A nanobody against a bacterial CBS domain-containing protein

Target sequence: MKVADMMTENPSTIEPNDTIGQADEIMNQEDIRQLPVVEGTELVGIITDRDIRSFLSGRLFGTPEEREKAMNTKVATVMTSKPVSLSPDDELRDALELLIEEKVGGIPVVDEEERLVGIITYVDMLRHFLERWQGE

Starting nanobody sequence: QVQLVESGGGLVQAGGSLRLSCAASGSTISDYHMGWYRQAPGKQRDFLAVISNVDTAEYADSVKGRFTISRDNAKNTAYLQMNSLKVEDTAVYYCAASRRPFFEGGYWGQGTQVTVSS

This is the structural model for those sequences.
């Protein structure tokens, strides 16, 4: 069974020059925990709600203006650069092992040209196994 | 495994300029955040600047407008251009590299001394 069989195609993304406030808004509105960061279609990073919370937790805010400035920080400096990724042709077992080893909620899937084509999450895997259990 | 070596430190008069270099080996820096920190005697290590793998930079308020971080991936080297130096900029300056923000679990150089005299 291949990664392509289980991945979410056309995931929501964000760009490096967008703000962490915009990233947080997308994650909240879509109820997701990670966003691939792309320049055009090229994967350049990944940002998670944990990354944003870690950035904010290390800062003290005295005024609303200071908080607003923190939320205007560019995604590019808070993201994980060049994250571990998978190919659509990789085995599903490799994706499961990587999710477990990295303790992450999702792994971006890229083609041979490093273009983002999907994301594979343990929720996607759980949904697949639930559907198989319910149907034949 | 990345090894980082800072250079370019030294003695400089207040108001002067200095350019620090951070030469990397063991891996290419093109995929990394590169950063600069400093530590004065008896003080905590302070963040100065970061440049992402896509060349977006952020600065601490204390150095914004005076310091510029840059990188040259072909030379596997990061730089810190320091202008309008003040006595309070005296410290050991450290280069850092990581794929993760904030350089936790990242690689660090051994530092280069910068001394600014009045």
């Amino acid at each position: 069974m291949k990664v392509a069989d289980m991945m979410t195609e056309n995931p929501s993304t964000i760009e490096p020059n967008d703000t962490i406030g915009q990233a947080d808004e997308i994650m909240n509105q879509e109820d997701i925990r990670q966003l691939p960061v792309v320049e055009g279609t090229e994967l350049v990073g990944i940002i998670t709600d944990r990354d944003i919370r870690s950035f904010l937790s290390g800062r003290l805010f005295g005024t609303p203006e200071e908080r607003e400035k923190a939320m205007n920080t560019k995604v590019a400096t808070v993201m994980t650069s060049k994250p571990v990724s998978l190919s659509p042709d990789d085995e599903l077992r490799d994706a499961l092992e990587l999710l477990i080893e990295e303790k992450v909620g999702g792994i971006p899937v890229v083609d041979e040209e490093e273009r983002l084509v999907g994301i594979i999450t343990y929720v996607d895997m759980l949904r697949h196994f639930l559907e198989r259990w319910q149907g034949e | 495994q990345v090894q980082l070596v800072e250079s370019g430190g030294g003695l400089v008069q207040a108001g002067g300029s200095l350019r620090l270099s951070c030469a990397a080996s063991g891996s290419t820096i093109s995929d990394y955040h590169m950063g600069w920190y400093r530590q004065a005697p008896g003080k905590q290590r302070d963040f100065l600047a970061v440049i992402s793998n896509v060349d977006t930079a952020e600065y601490a308020d204390s150095v914004k407008g005076r310091f510029t971080i840059s990188r040259d991936n072909a030379k596997n080297t990061a730089y810190l251009q320091m202008n309008s130096l003040k006595v309070e900029d005296t410290a050991v300056y450290y280069c850092a590299a990581s794929r993760r923000p904030f350089f936790e679990g990242g690689y660090w150089g051994q530092g280069t001394q910068v001394t600014v005299s009045s």

The site on the target, a bacterial CBS domain-containing protein, combined helical residues (D51, S54, F55, A76 to V78), strand residues (E39, V44) and loops (P16, N17, T73, K74, M79 to K82). The nanobody's CDR1 lay against M79 to K82 and T77, its CDR2 spanned P16, V44 and A76, and its CDR3 reached from S81 to F55. Both chains are numbered sequentially, without an antibody numbering scheme.

All structures and effects described here are predictions, untested by experiment. Each round made substitutions in the incumbent, the best nanobody so far, and was judged against it.

Round 1 combined S52A in CDR2 with F102V in CDR3, and predicted affinity decreased sharply. S52 had rested against target A76, and F102 against target S54 and F55. The variant could not be placed reliably, so the loss could not be assigned to the missing hydroxyl or the missing ring.

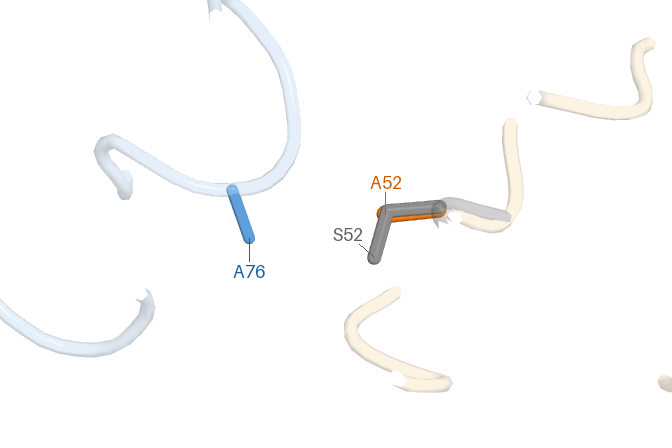
S52A beside target A76, with the old side chain gray, the new one orange and target residues blue. In every panel, a dashed line is a polar contact in that particular model; some don't hold up in repeat predictions, and the text doesn't count them.

In round 2, D31Y in CDR1 was predicted to destabilize the complex greatly. D31 had formed a salt bridge with target K82 and a backbone hydrogen bond to target S81. Tyrosine removed the charge and added bulk, but no dependable binding geometry emerged to show which mattered.

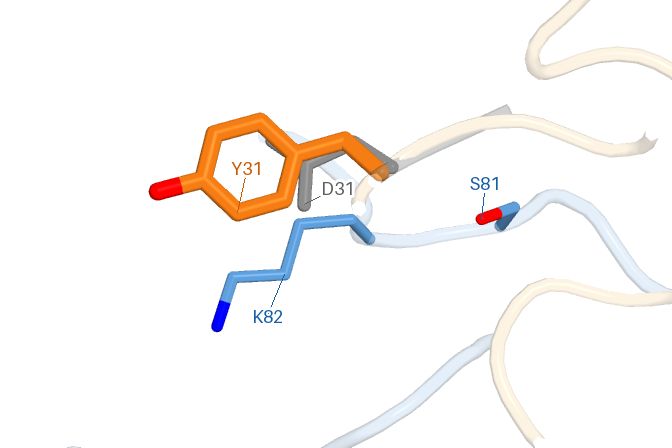
D31Y with target S81 and K82.

Round 3 paired N53A in CDR2 with R99Y in CDR3, and predicted affinity increased. Alanine gave up the hydrogen bond to the target V44 backbone and only grazed S81. Y99 kept the backbone pairing with target S81, added another hydrogen bond to it, and packed against K82, whose backbone the arginine had bonded. An aromatic ring may suit a lysine neighbor better than another positive charge, although the two effects were not separated. Both substitutions entered the incumbent.

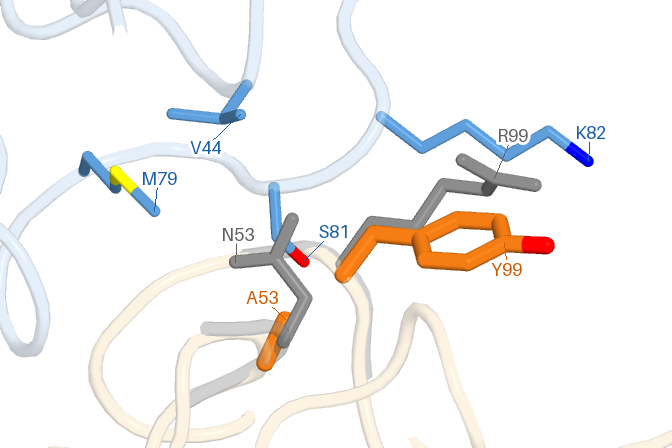
R99Y and N53A with target V44, M79, S81 and K82.

T56I, in round 4, was predicted to stabilize the complex and was also carried forward. This CDR2 threonine had packed against target K74, A76 and T77. Isoleucine let go of T77 but reached P16 and N17, and its larger, nonpolar side chain probably covered the proline ring and neighboring carbon atoms better.

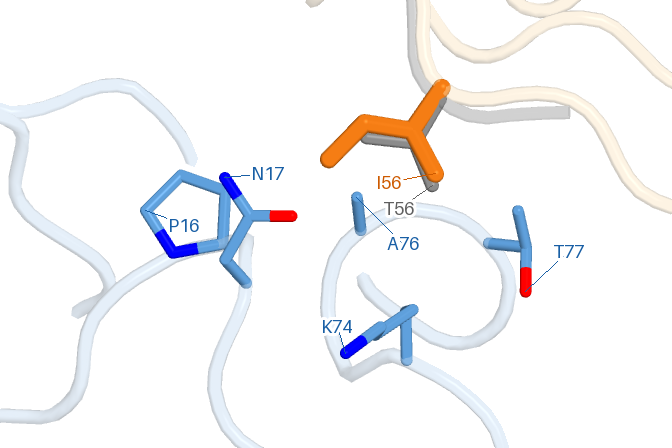
T56I with target P16, N17, K74, A76 and T77.

Round 5 brought together H33L in CDR1 and F102Y, with a large decrease in predicted affinity. Leucine lost the histidine's hydrogen bond to the target M79 backbone and made only glancing contacts. Y102 retained the packing on target S54 and F55 and added a hydrogen bond to the F55 backbone, so the local contacts cast more suspicion on the leucine.

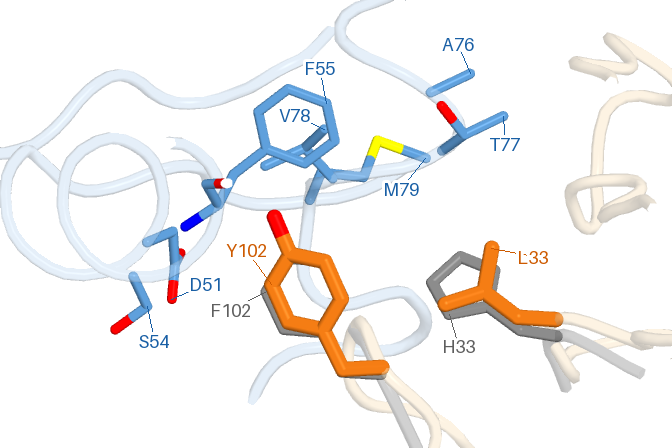
F102Y and H33L with target D51, S54, F55 and A76 to M79.

Round 6 tested H33L alone, and it too was predicted to destabilize the complex severely, this time leaving the binding mode uncertain. The leucine was thus sufficient for a large loss, plausibly because a hydrocarbon side chain cannot bond to the target M79 backbone.

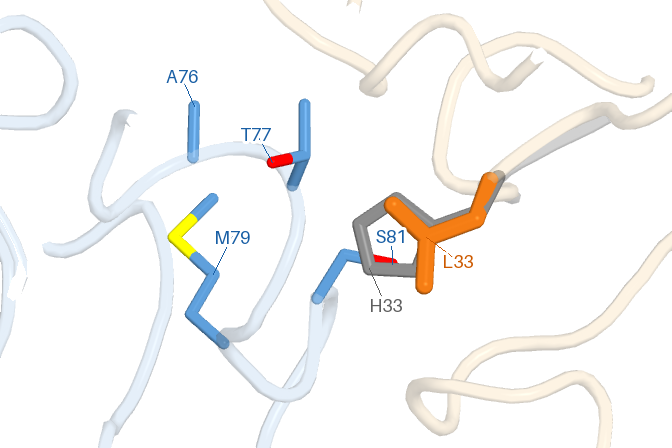
H33L with target A76, T77, M79 and S81.

With E58D in CDR2, round 7 left predicted affinity essentially unchanged, and the incumbent stayed. Glutamate had packed on target T77, whereas the shorter aspartate merely brushed T73 and T77. That packing appeared dispensable, at least with the carboxylate retained.

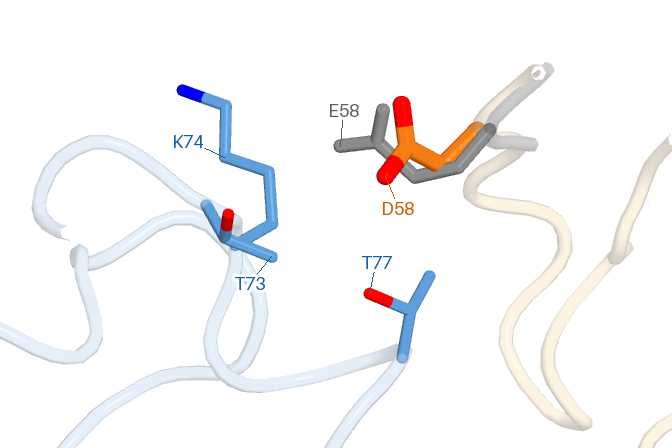
E58D with target T73, K74 and T77.

In round 8, S52G decreased predicted affinity steeply. Serine had sat against target A76 and T77, and the glycine variant had no reliable placement. Removing even this small side chain may have left a gap or loosened CDR2.

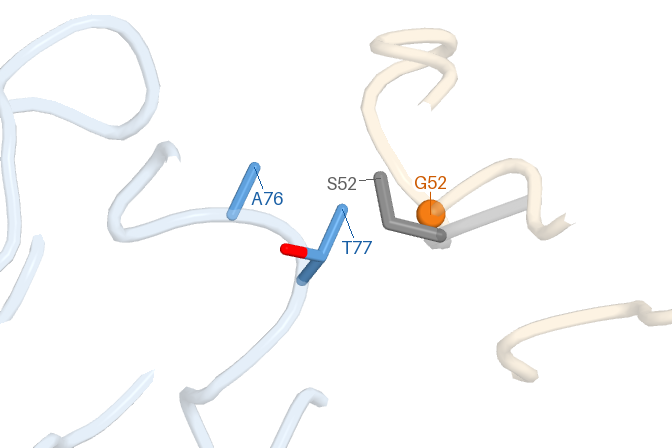
S52G with target A76 and T77.

R100N in CDR3 was predicted to destabilize the complex in round 9. Arginine had made a salt bridge with target D51 and a hydrogen bond to target T80. Asparagine, shorter and neutral, held no lasting contact, suggesting that the position needed reach, positive charge or both.

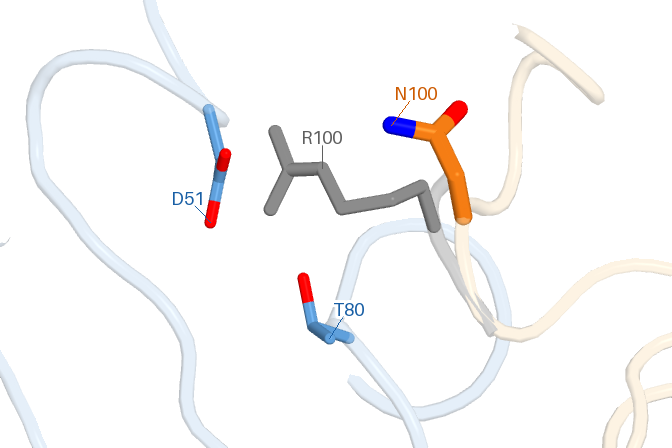
R100N with target D51 and T80.

Round 10 introduced E58S, and predicted affinity fell a long way. Serine scarcely met target T77, but the tolerated aspartate had also made little contact. Loss of the negative charge was a likelier cause, perhaps because target K74 lay nearby, although no salt bridge was seen.

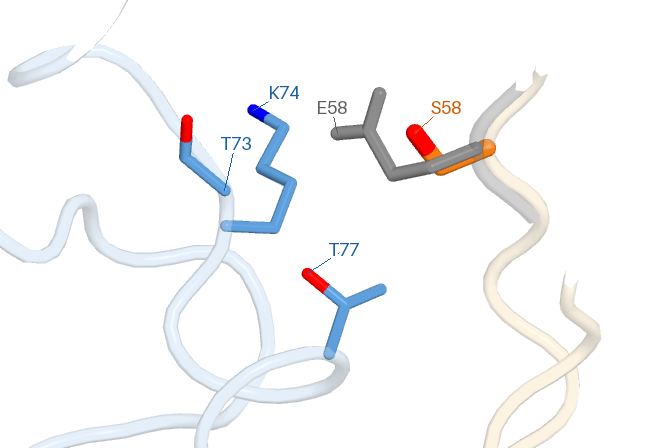
E58S with target T73, K74 and T77.

Together, D31Y and R100N were predicted to destabilize the complex strongly in round 11. N100 again lost the bonds to target D51 and T80, while Y31 kept the backbone hydrogen bond to target S81 and the packing on K82. The loss exceeded that of R100N alone, implying a cost for tyrosine that its own contacts did not explain.

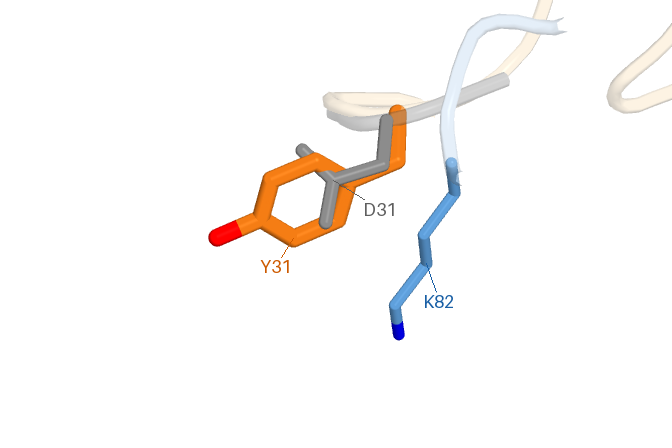
D31Y with target K82.

In round 12, E58Q decreased predicted affinity. Glutamine traded the packing on target T77 for faint contacts with T73, K74 and T77. Since it is nearly the size of glutamate but neutral, the result supported a role for charge.

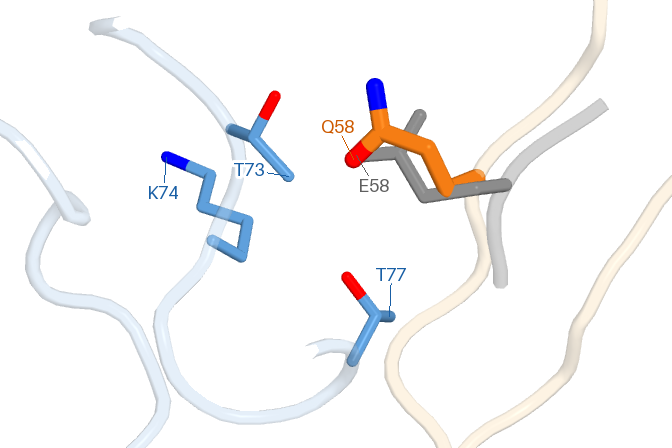
E58Q with target T73, K74 and T77.

P101L in CDR3 caused a large drop in predicted affinity in round 13. Proline had packed on target V78, and leucine touched S54 and F55 as well, so lost contact was not the explanation. The proline ring may instead have held the loop in a shape suited to the site.

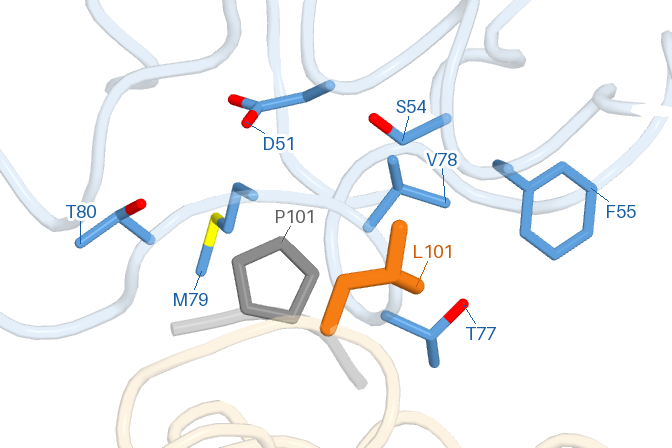
P101L with target D51, S54, F55 and T77 to T80.

Round 14 tried F102I, which was predicted to destabilize the complex. Isoleucine failed to maintain the packing on target S54 and F55, and nanobody F103 came against F55 instead. R100 also lost its bonds to target D51 and T80, suggesting that the flat ring at 102 helped to position its CDR3 neighbors.

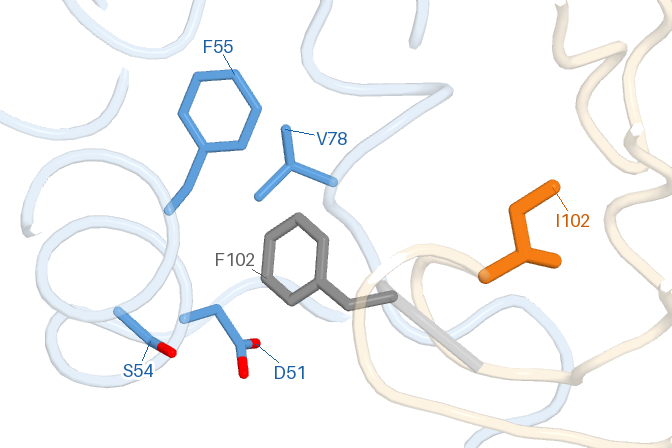
F102I with target D51, S54, F55 and V78.

D31G, in round 15, had no appreciable effect on predicted affinity and was not adopted. Glycine lost the packing on target K82 but kept the backbone hydrogen bond to S81. The aspartate side chain therefore seemed expendable in this incumbent, and tyrosine's earlier cost looked more like a matter of bulk than of charge.

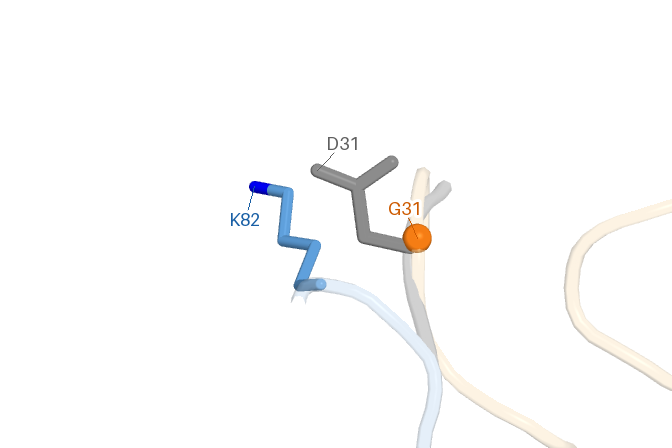
D31G with target K82.

In round 16, A53N restored the original asparagine and was predicted to stabilize the complex, giving a new incumbent. Where alanine had hardly reached target S81, the amide hydrogen-bonded to the backbones of V44 and S81, and the side chain packed on S81. By inference, the gain in round 3 had come from R99Y, in spite of N53A.

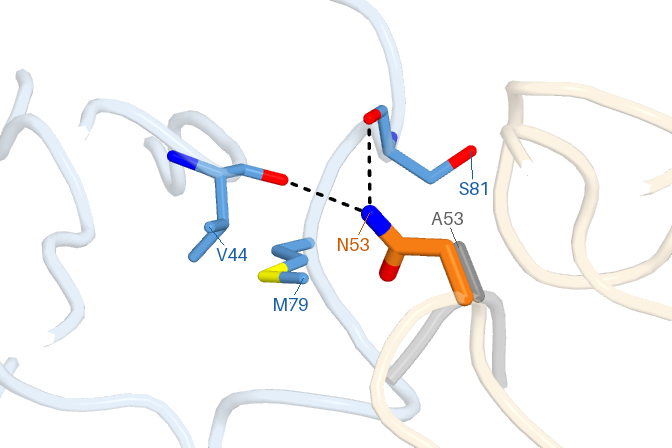
A53N with target V44, M79 and S81.

Round 17 combined Y32R in CDR1 with S52N, and predicted affinity decreased greatly. Y32 had been in marginal contact with target S81, and S52 had packed on target A76. No trustworthy arrangement of the complex was found, and the two effects could not be separated, though every variant lacking S52 had fared poorly.

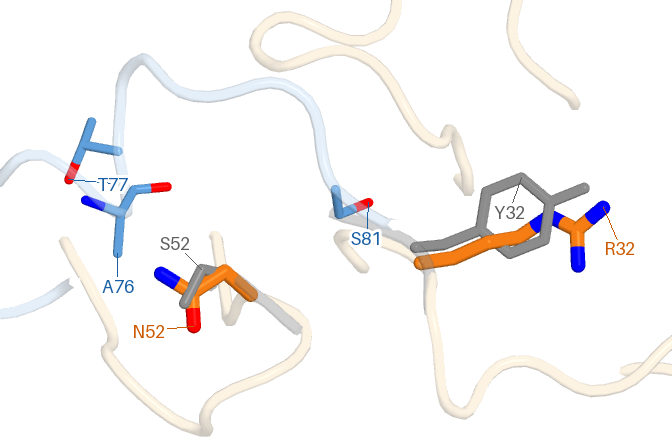
S52N and Y32R with target A76, T77 and S81.

The best design overall was the incumbent from round 16. It differed from the start only by T56I and R99Y, yet its predicted affinity was much higher, and its interface was modelled with confidence.

Final nanobody sequence: QVQLVESGGGLVQAGGSLRLSCAASGSTISDYHMGWYRQAPGKQRDFLAVISNVDIAEYADSVKGRFTISRDNAKNTAYLQMNSLKVEDTAVYYCAASYRPFFEGGYWGQGTQVTVSS

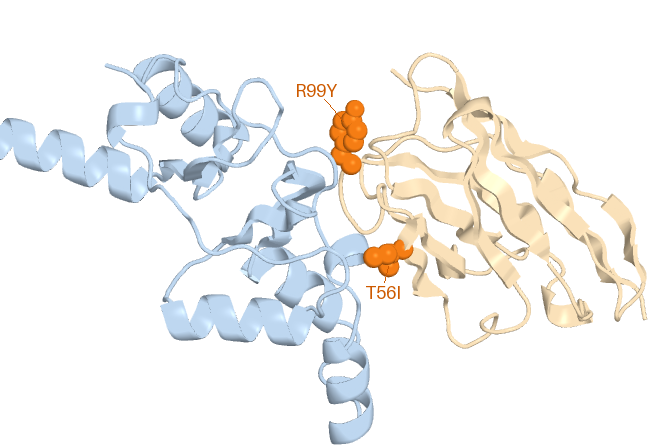
The final complex, with the target pale blue, the nanobody pale orange and the side chains that differ from the start as orange spheres.

The predictions favored a binder that hydrogen-bonded to the target's exposed backbone, through histidine at 33 to M79, asparagine at 53 to V44 and S81, and its own main chain at 31 and 99 to S81. Around these bonds they favored nonpolar isoleucine at 56 against target P16 and A76, and probably tyrosine at 99 against target K82. In CDR3 they favored arginine at 100 for target D51 and T80, proline at 101 over V78, and an aromatic ring at 102 against F55. Serine was best left at 52, and either acidic residue served at 58. The changes to avoid were a bulky ring at 31, a neutral side chain at 58, loss of hydrogen bonding or charge at 33, 53 and 100, and branched aliphatic residues at 101 and 102, even when they touched more of the target.